The target is the addiction module toxin RelE from Pasteurellaceae: MQKIFKTKAFEKFARKAQISDEILLEAIYRANQGLIDADLGHFIIKQRIATNGRGRSGSYRMIIFYQINNRSYFVAGFAKNQQENLSAAEFIALKALSKIYQQLTDDELNLLLQNNKLIEIKQEISDDE

The starting antibody Fv, with VH and VL each numbered sequentially: VH: EVQLVESGGGLVQPGGSLRLSCAASGFVSKDALMNWVRQAPGKGLEWVGEIQTNVVFRTTHYAESVKGRFTISRDDSKNSLYLQMNSLKTEDTAVYYCARENEDILIVLLGRPPQNPWGQGTTVTVSS VL: DIVMTQTPLSLSVTPGQPASISCKSSQSFTDKAGITYLNWVLQKPGQSPQRLIYEVSKRDSGVPDRFSGSGSGTDFTLKISRVEAEDVGVYYCMQDVDNTTFGQGTKLEIK

Structure prediction before any mutation:
């Protein structure tokens, strides 16, 4: 089963934007169904979501390191009107960071969790069948 | 480590502008939470604002007392943090500190202790 | 914003005796992983502030074990088991889950 994480920086963004873990899980669910708003390559996707009852046009944008060894990571988020496109320098930095995540071992991942650099989004397991 | 040095403080009249700098030296990670914190004479610490510097965005947040008047920015090529202060008021008189919390995962993966350095401060006096 | 309230605001302690500083927040500020980002910061006379405690009870590097933090929910405590002359200064609690807020500060002096 795919494991899903947030960086500490993303958690702060999500808290201020009042974005629940359920909304984040739905963004992954849409991506798993092939509904990806932008595929930037290098395991990097960009997704839109609506928050707090606002429609899609008032939504946030999120950068996700998607399906790296059956793991996905929410790494950045911004409001629609704050940043429209990544600069070349930002994208180069994002690719470099994605490569570090691509090379994480289970022990390194656990170390990051223990040091509160990553937060796992817990997924409920169905009790019935 | 990382050492932080603030500069750009001075005397300015009410309504004036001033730009503070915070230069980082040593290993400067790309993923940090950078803060400005001020301390008026004889008073406690007051957070001014922050900039989150991860690979994809420069999200800023400000204390209500400075919102609309102060702007935090960063120049990665110079490892520098800036505070642009406009429409200064006498209540903005303070020592201004920059502070940094390292959020770079490489620090953790290399087994280094967490670091939260503060600079020495730079004094801003707003007076007629 | 989350209001942080410290008591006492001033504390005078005989060397070797314990000290205790209380910090109360206007609301809980635990993240979804169950982590409370409550910090204690010391500003010694004539110096810049320096963090002592993070995540309620974790000591920063180089901080003596006579300093301990505890608490949960909205109530937090910094304890110094045996106050030394070098512990003089102003202690602030602060949270950085939302926009950072500081307590008013507690000035520790030696009798």
């Amino acid at each position: 089963m795919q494991k899903i994480f947030k960086t500490k920086a993303f958690e702060k963004f999500a808290r201020k934007a009042q974005i629940s873990d359920e909304i984040l899980l739905e963004a992954i669910y849409r991506a798993n169904q092939g509904l990806i708003d932008a595929d930037l390559g290098h395991f990097i996707i960009k997704q839109r979501i609506a928050t707090n009852g606002r429609g899609r046009s008032g939504s946030y944008r999120m950068i996700i390191f998607y399906q790296i060894n059956n793991r996905s990571y929410f790494v950045a988020g911004f409001a629609k009107n704050q940043q429209e496109n990544l600069s070349a320098a930002e994208f180069i930095a994002l690719k470099a960071l994605s490569k570090i995540y691509q090379q994480l071992t289970d022990d390194e991942l656990n170390l990051l969790l223990q040091n509160n650099k990553l937060i796992e989004i817990k997924q409920e397991i169905s009790d019935d069948e | 480590e990382v050492q932080l040095v603030e500069s750009g403080g001075g005397l300015v009249q009410p309504g004036g502008s001033l730009r503070l700098s915070c230069a980082a030296s040593g290993f400067v990670s790309k993923d940090a939470l950078m803060n400005w914190v001020r301390q008026a004479p004889g008073k406690g610490l007051e957070w001014v604002g922050e900039i989150q510097t991860n690979v994809v965005f420069r999200t800023t947040h400000y204390a209500e007392s400075v919102k609309g008047r102060f702007t935090i920015s960063r120049d990665d090529s110079k490892n520098s943090l800036y505070l642009q202060m406009n429409s200064l008021k006498t209540e903005d008189t303070a020592v201004y500190y920059c502070a940094r919390e390292n959020e770079d995962i490489l620090i953790v993966l290399l087994g280094r202790p967490p670091q939260n350095p503060w600079g020495q401060g730079t004094t801003v006096t707003v007076s007629s | 914003d989350i209001v942080m309230t410290q008591t006492p605001l001033s504390l005078s302690v005989t060397p070797g005796q314990p000290a205790s500083i209380s910090c109360k927040s206007s609301q809980s500020f635990t993240d979804k992983a169950g982590i409370t980002y409550l910090n204690w910061v010391l500003q010694k006379p004539g110096q810049s502030p320096q963090r002592l405690i993070y995540e309620v009870s974790k000591r920063d590097s180089g901080v003596p074990d006579r300093f301990s933090g505890s608490g949960s929910g909205t109530d937090f405590t910094l304890k110094i088991s045996r106050v030394e002359a070098e512990d003089v200064g102003v202690y602030y609690c602060m949270q950085d889950v939302d926009n950072t807020t500081f307590g008013q500060g507690t000035k520790l002096e030696i009798k």

All structures and binding effects described here are computed predictions, not measurements.

## Variant 1: VH 101

VH Glu101, in CDR-H3, forms a salt bridge with target Lys8. Does changing glutamate 101 to methionine compromise binding?

Prediction: Yes, severely, and the starting design remains the parent. The variant cannot be placed reliably on the target. Methionine removes a negative charge beside the lysine, which is the likely cost.

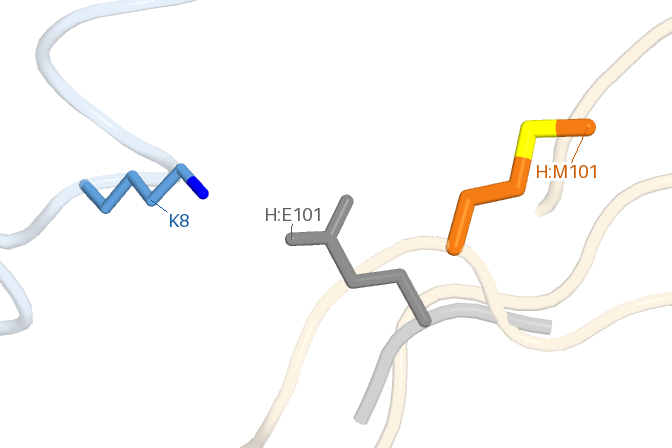
VH glutamate 101 to methionine beside target Lys8, with the old side chain gray, the new one orange and the target residue blue. Each close-up shows one of several predicted models, with close polar atoms joined by dashes; the text follows the consensus of the predictions, so the two can differ.

## Variant 2: VH 56

VH Val56, in CDR-H2, rests against Leu94 on a target helix. Would changing valine 56 to lysine hurt the binder's grip?

Prediction: Yes, it would weaken binding greatly, so valine stays. No dependable bound structure emerges. Lysine probably brings a charge into a largely hydrophobic spot, where shedding its surrounding water is costly.

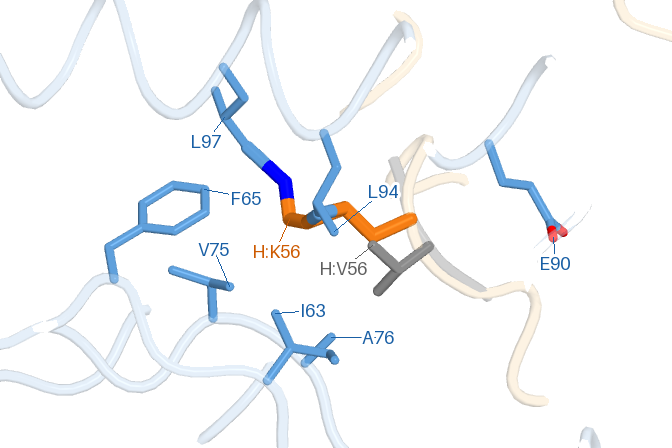
VH valine 56 to lysine, with target residues including Val75, Ala76, Leu94 and Leu97.

## Variant 3: VH 109

VH Leu109, in CDR-H3, lies against target Leu104, Glu108 and Leu112. Is the leucine 109 to phenylalanine variant predicted to bind more strongly?

Prediction: No, it appears to bind far more weakly and is dropped. Its contacts are uncertain. Both side chains are hydrophobic, so the trouble may be shape: a broad, rigid ring need not fit where a branched leucine does.

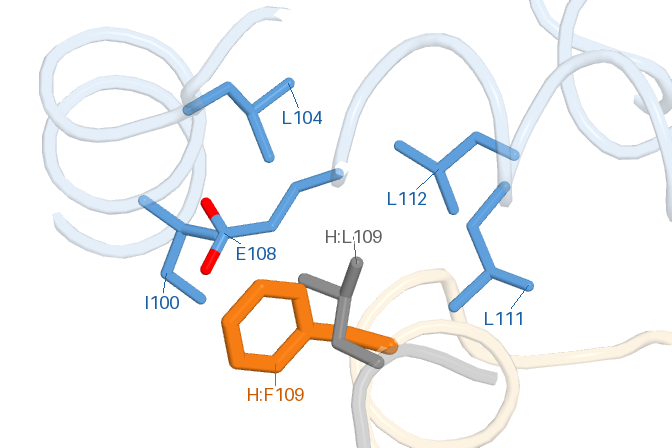
VH leucine 109 to phenylalanine near target Leu104, Glu108 and Leu112.

## Variant 4: VH 101

The parent's VH Glu101 pairs with target Lys8. For binding, is glutamate 101 to aspartate an upgrade or a downgrade?

Prediction: Neither; it is a sideways move, and glutamate stays. The shorter aspartate makes no lasting contact with the target. Since it is tolerated and methionine is not, negative charge here may matter more than the direct salt bridge.

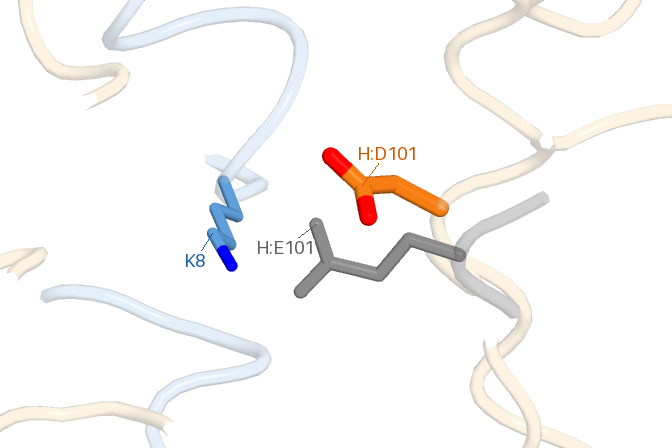
VH glutamate 101 to aspartate beside target Lys8.

## Variant 5: VH 108 and VL 99

VH Val108, in CDR-H3, sits against target Leu111, Leu112, Asn115 and Lys117, while VL Asn99, in CDR-L3, hydrogen-bonds to target Lys16. Will changing valine 108 to tryptophan and asparagine 99 to tryptophan let the binder engage more strongly?

Prediction: No, much less strongly, and neither change is kept. The model settles on no clear complex. Either bulky ring could crowd its site, but their effects cannot be separated.

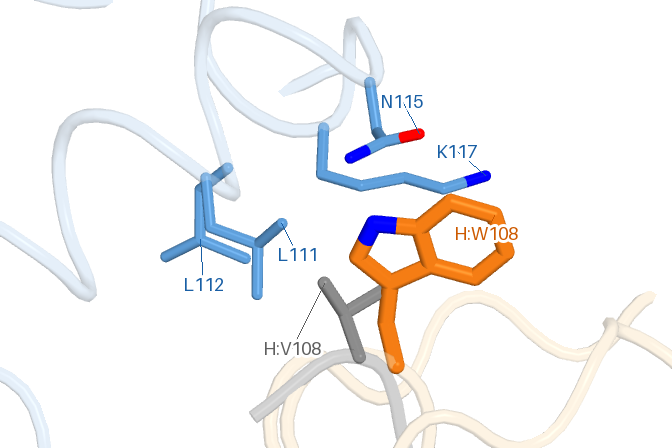
VH valine 108 to tryptophan among target Leu111, Leu112, Asn115 and Lys117.

## Variant 6: VH 108 and VL 35

VH Val108 meets the target patch around Leu111 and Leu112, and VL Ile35, in CDR-L1, touches target Asn116. Do valine 108 to leucine and isoleucine 35 to leucine together compromise binding?

Prediction: Yes, badly, so the parent stands. The new contacts cannot be read with confidence. Both changes preserve hydrophobicity, which suggests that length or branching matters at one or both sites.

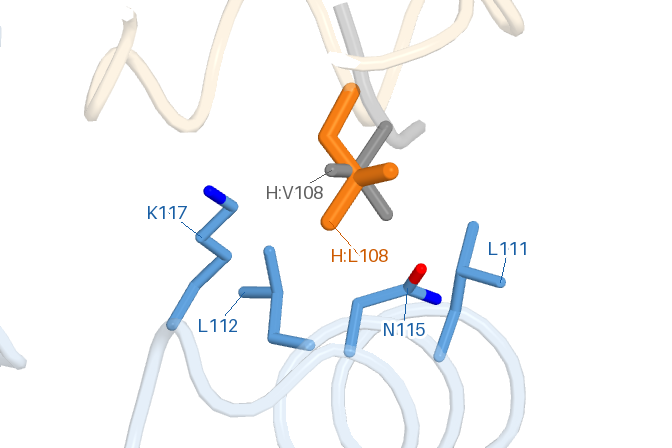
VH valine 108 to leucine among target Leu111, Leu112, Asn115 and Lys117.

## Variant 7: VH 52 and VL 96

VH Gln52, in CDR-H2, only grazes target Ala9, as VL Asp96, in CDR-L3, does target Lys12. Would glutamine 52 to leucine with aspartate 96 to glutamate hurt the binder's grip?

Prediction: No, binding should hold steady, and the parent is retained. VH Leu52 settles against target Ala9 and Lys12, while VL Glu96 finds no regular partner. Elsewhere, VH Glu103 meets target Lys8 and the VL Val97 backbone hydrogen-bonds to target Arg15, but VL Lys32 loses its packing against target Asp21. Added contacts need not improve predicted binding.

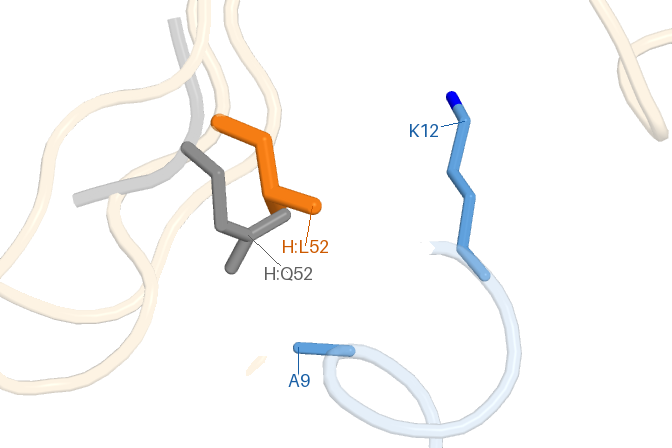
VH glutamine 52 to leucine beside target Ala9 and Lys12.

## Variant 8: VH 102 and VH 105

In CDR-H3, VH Asn102 makes a backbone hydrogen bond to target Lys117, and VH Ile105 nestles against target Ile100, Tyr101 and Leu112. Is a variant with asparagine 102 to serine and isoleucine 105 to leucine predicted to bind more strongly?

Prediction: No, it appears far weaker and is set aside. Its position on the target is unresolved. Serine might alter the loop's shape, or leucine might fit the hydrophobic patch poorly; neither is tested alone.

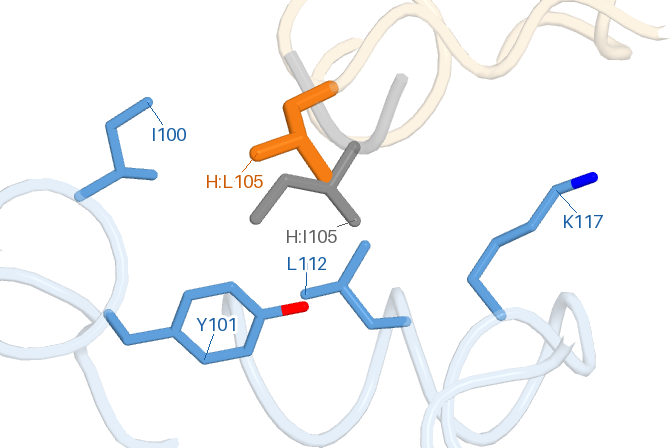
VH isoleucine 105 to leucine near target Ile100, Tyr101, Leu112 and Lys117.

## Variant 9: VH 57 and VH 101

VH Phe57, in CDR-H2, lies on Ala76 in a target strand, and VH Glu101 pairs with target Lys8. Is phenylalanine 57 to leucine plus glutamate 101 to methionine an upgrade or a downgrade?

Prediction: A large downgrade, and both changes are discarded. No trustworthy complex is obtained. The methionine change is very damaging by itself in variant 1, so this says little about leucine at VH 57.

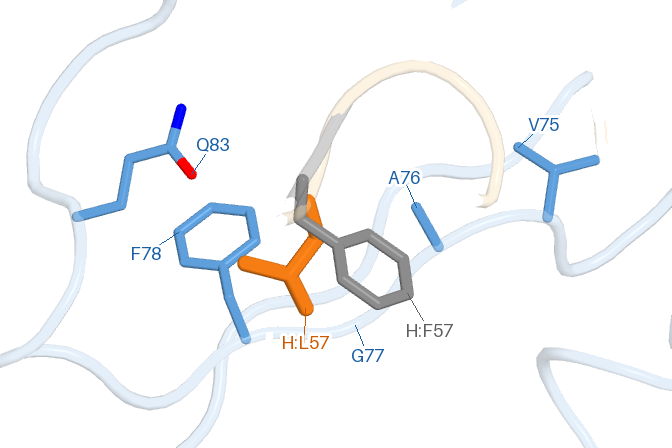
VH phenylalanine 57 to leucine near target Val75, Ala76, Phe78 and Gln83.

## Variant 10: VH 102

VH Asn102 hydrogen-bonds through its backbone to Lys117, in a target loop. Will asparagine 102 to tryptophan let the binder engage more strongly?

Prediction: No, far less strongly, so the parent is unchanged. The binding arrangement becomes uncertain. Although a backbone bond requires no particular side chain, one this large may clash or distort CDR-H3.

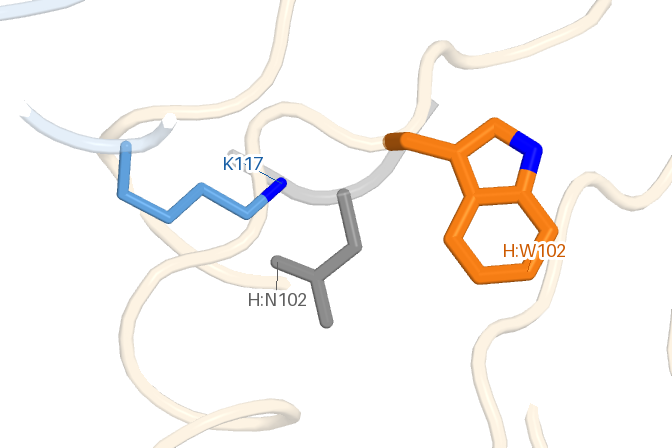
VH asparagine 102 to tryptophan near target Lys117, with the variant laid onto the parent's pose.

## Variant 11: VL 97

VL Val97, in CDR-L3, touches Arg15 on a target helix. Does valine 97 to phenylalanine compromise binding?

Prediction: It doesn't; it strengthens it greatly, and this variant becomes the parent. VL Phe97 lies against target Arg15 and adds a backbone hydrogen bond to it, although VL Lys32 loses its packing against target Asp21. An aromatic ring offers a broad face for arginine's long side chain and flat, positive tip, which may explain the gain.

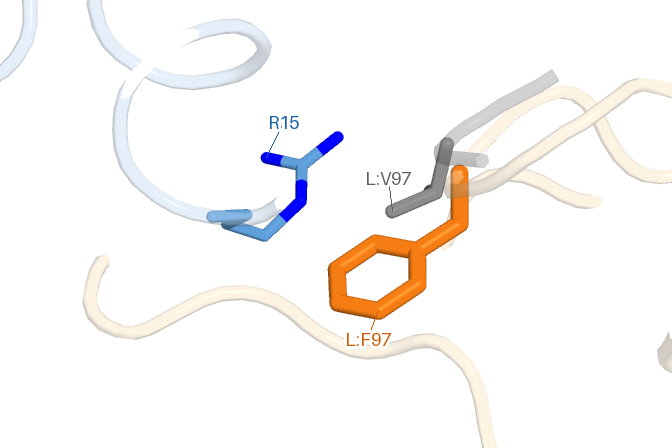
VL valine 97 to phenylalanine beside target Arg15.

## Variant 12: VH 54

In the new parent, VH Asn54, in CDR-H2, rests on target Ala76. Would asparagine 54 to leucine hurt the binder's grip?

Prediction: No, it would improve it, and the change joins VL Phe97 in the parent. VH Leu54 meets a helical stretch of the target at Ala89, Glu90 and Ala93. The small alanines probably leave a hydrophobic ledge that suits leucine. Packing also appears between VH Phe57 and target Glu90, VH Ile105 and target Lys117, and VL Ala33 and target Ile119.

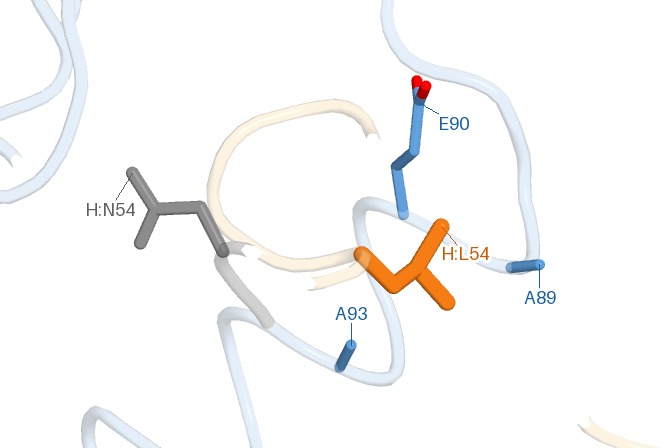
VH asparagine 54 to leucine near target Ala89, Glu90 and Ala93, with the old binder laid onto the new pose.

## Variant 13: VL 35

VL Ile35 sits against Asn116 in a target loop. Is the isoleucine 35 to leucine variant predicted to bind more strongly?

Prediction: No, it appears comparable, and isoleucine stays. Leucine makes the same contact, so either branching pattern seems acceptable. This points to VH valine 108 to leucine as the likelier problem in variant 6, although the parent differs.

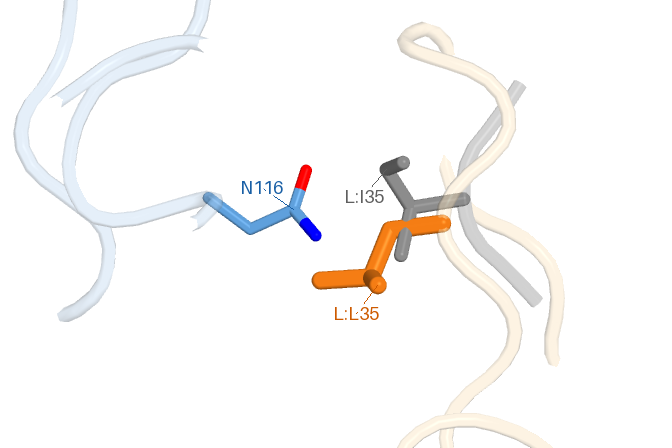
VL isoleucine 35 to leucine beside target Asn116.

## Variant 14: VH 105 and VH 109

VH Ile105 contacts target Ile100, Tyr101, Leu112 and Lys117, while VH Leu109 contacts target Leu104, Glu108 and Leu112. Is isoleucine 105 to glutamate with leucine 109 to tyrosine an upgrade or a downgrade?

Prediction: A steep downgrade, and neither is adopted. Neither new residue holds a stable contact. VH Phe57 also leaves target Ala76, VH Leu106 leaves target Ile100, and VH Asn102 loses its bond to target Lys117. A charge, a bulky ring or both probably unseat CDR-H3 from this hydrophobic surface.

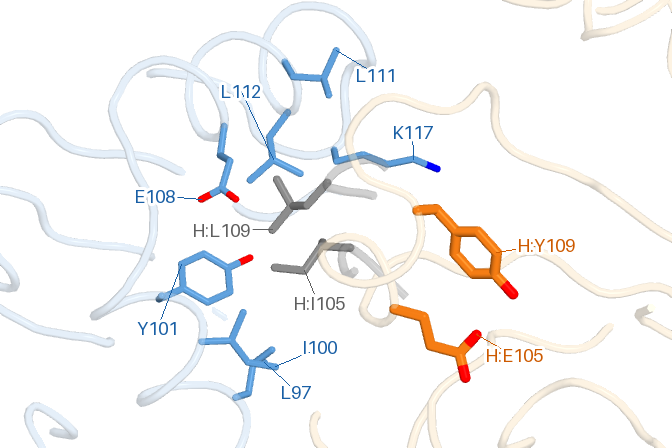
VH isoleucine 105 to glutamate and leucine 109 to tyrosine near target Ile100, Tyr101, Glu108 and Leu112.

## Variant 15: VH 102 and VL 31

VH Asn102 has its backbone bond to target Lys117, and VL Asp31, in CDR-L1, lies close to target Glu11. Will asparagine 102 to aspartate and aspartate 31 to asparagine let the binder engage more strongly?

Prediction: Yes, more strongly, and both changes enter the parent. VH Asp102 keeps the backbone bond, and VL Asn31 rests against target Glu11. VL Tyr37 replaces VL Glu55 as the hydrogen-bond partner of target Asn116. Relief of like-charge repulsion at target Glu11 is a plausible reason, but an aspartate near target Lys117 could also help, and neither change is isolated.

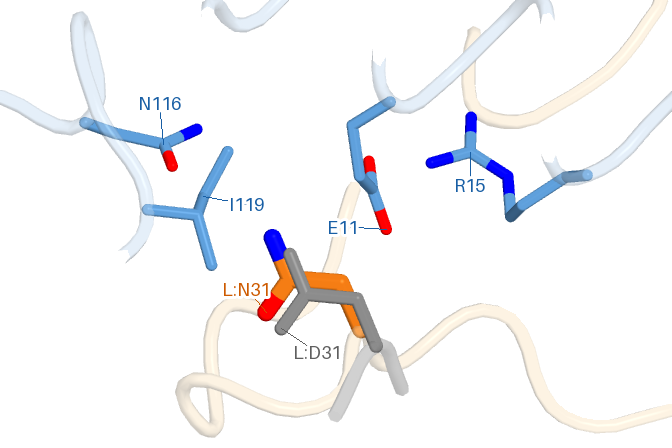
VL aspartate 31 to asparagine with target Glu11, Arg15, Asn116 and Ile119.

## Variant 16: VH 105 and VL 98

VH Ile105 occupies the target patch around Ile100, Tyr101 and Leu112, and VL Asp98, in CDR-L3, forms a salt bridge with target Lys16. Do isoleucine 105 to aspartate and aspartate 98 to glutamine compromise binding?

Prediction: Yes, severely, and the parent stands. VH Asp105 only brushes target Tyr101, Leu112 and Lys117, and VL Gln98 only skims target Lys12, Arg15 and Lys16. Among other shifts, VH Leu109 loses target Leu104. Lost hydrophobic packing and the lost salt bridge may both contribute.

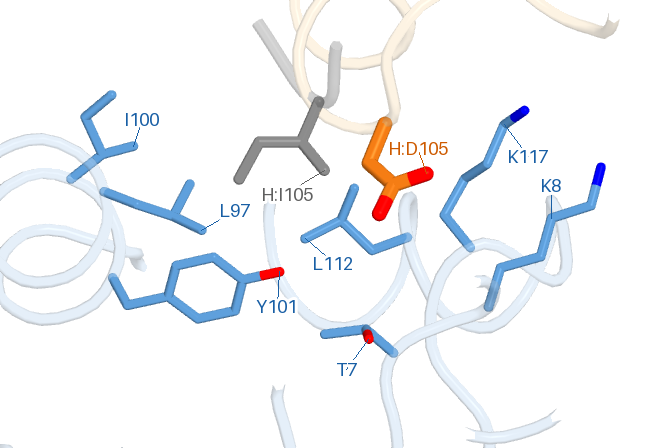
VH isoleucine 105 to aspartate with target residues including Ile100, Tyr101, Leu112 and Lys117.

## Variant 17: VH 109

VH Leu109 reaches target Leu104, Glu108 and Leu112. Would leucine 109 to alanine hurt the binder's grip?

Prediction: Yes, it would weaken binding, so leucine stays. Alanine retains only a glancing contact with target Glu108. VH Ile105 loses target Lys117, and VL contacts rearrange around target Asn116 and Ile119. Alanine seems too short to fill a site where phenylalanine, the more damaging change, seems too bulky.

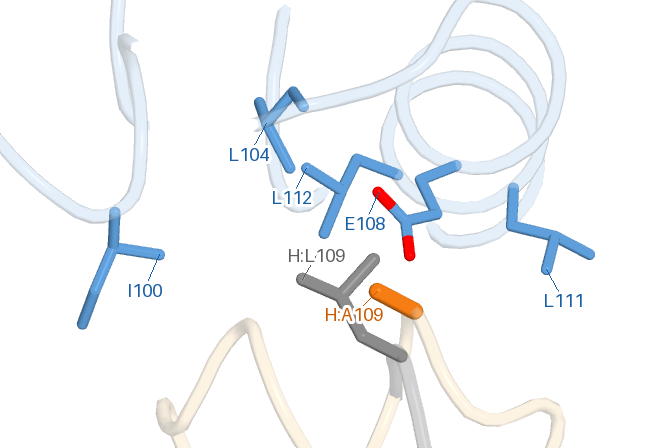
VH leucine 109 to alanine near target Leu104, Glu108 and Leu112.

## Which design ranks highest?

Variant 15 ranks highest, with a confidently modelled interface and predicted binding far better than the start's. It carries VH asparagine 54 to leucine, VH asparagine 102 to aspartate, VL aspartate 31 to asparagine and VL valine 97 to phenylalanine.

Its sequence: VH: EVQLVESGGGLVQPGGSLRLSCAASGFVSKDALMNWVRQAPGKGLEWVGEIQTLVVFRTTHYAESVKGRFTISRDDSKNSLYLQMNSLKTEDTAVYYCAREDEDILIVLLGRPPQNPWGQGTTVTVSS VL: DIVMTQTPLSLSVTPGQPASISCKSSQSFTNKAGITYLNWVLQKPGQSPQRLIYEVSKRDSGVPDRFSGSGSGTDFTLKISRVEAEDVGVYYCMQDFDNTTFGQGTKLEIK

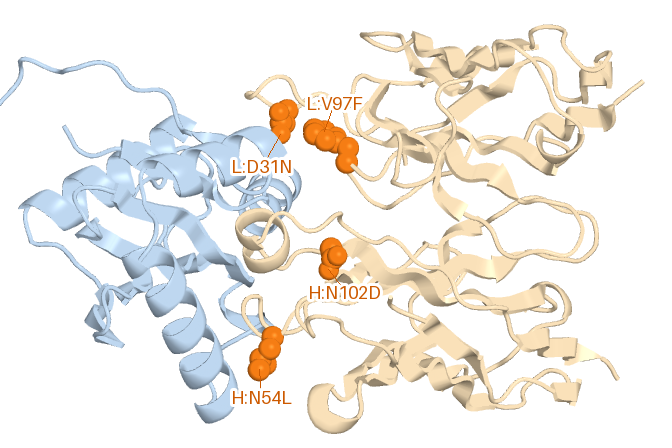
The whole final complex, with the target pale blue, the binder pale orange and side chains that differ from the start as orange spheres.

## What does this target want from a binder?

The predictions favor closely fitted aliphatic side chains in CDR-H3. VH Ile105, Leu106, Val108 and Leu109 cover the target surface formed by Ile100, Tyr101, Leu104, Leu111 and Leu112. The evidence is clearest at VH 109, where leucine beats both a larger and a smaller residue. In CDR-H2, they favor hydrophobic VH Leu54 against target Ala89, Glu90 and Ala93, with VH Val56 and Phe57 over target Ala76.

Along the target's charged helix, they favor an acidic residue at VH 101 near Lys8 and phenylalanine at VL 97 against Arg15. The best model also retains salt bridges from VH Glu50 to target Lys12 and from VL Asp98 to target Lys16. Neutral VL Asn31 beside target Glu11 is favored together with VH Asp102 at target Lys117.

The predictions argue against lysine at VH 56, loss of the charge at VH 101, tryptophan at VH 102, and a ring or a very short side chain at VH 109. Enlarging VH 108 or putting an acid at VH 105 also looks risky, although that evidence comes only from paired changes.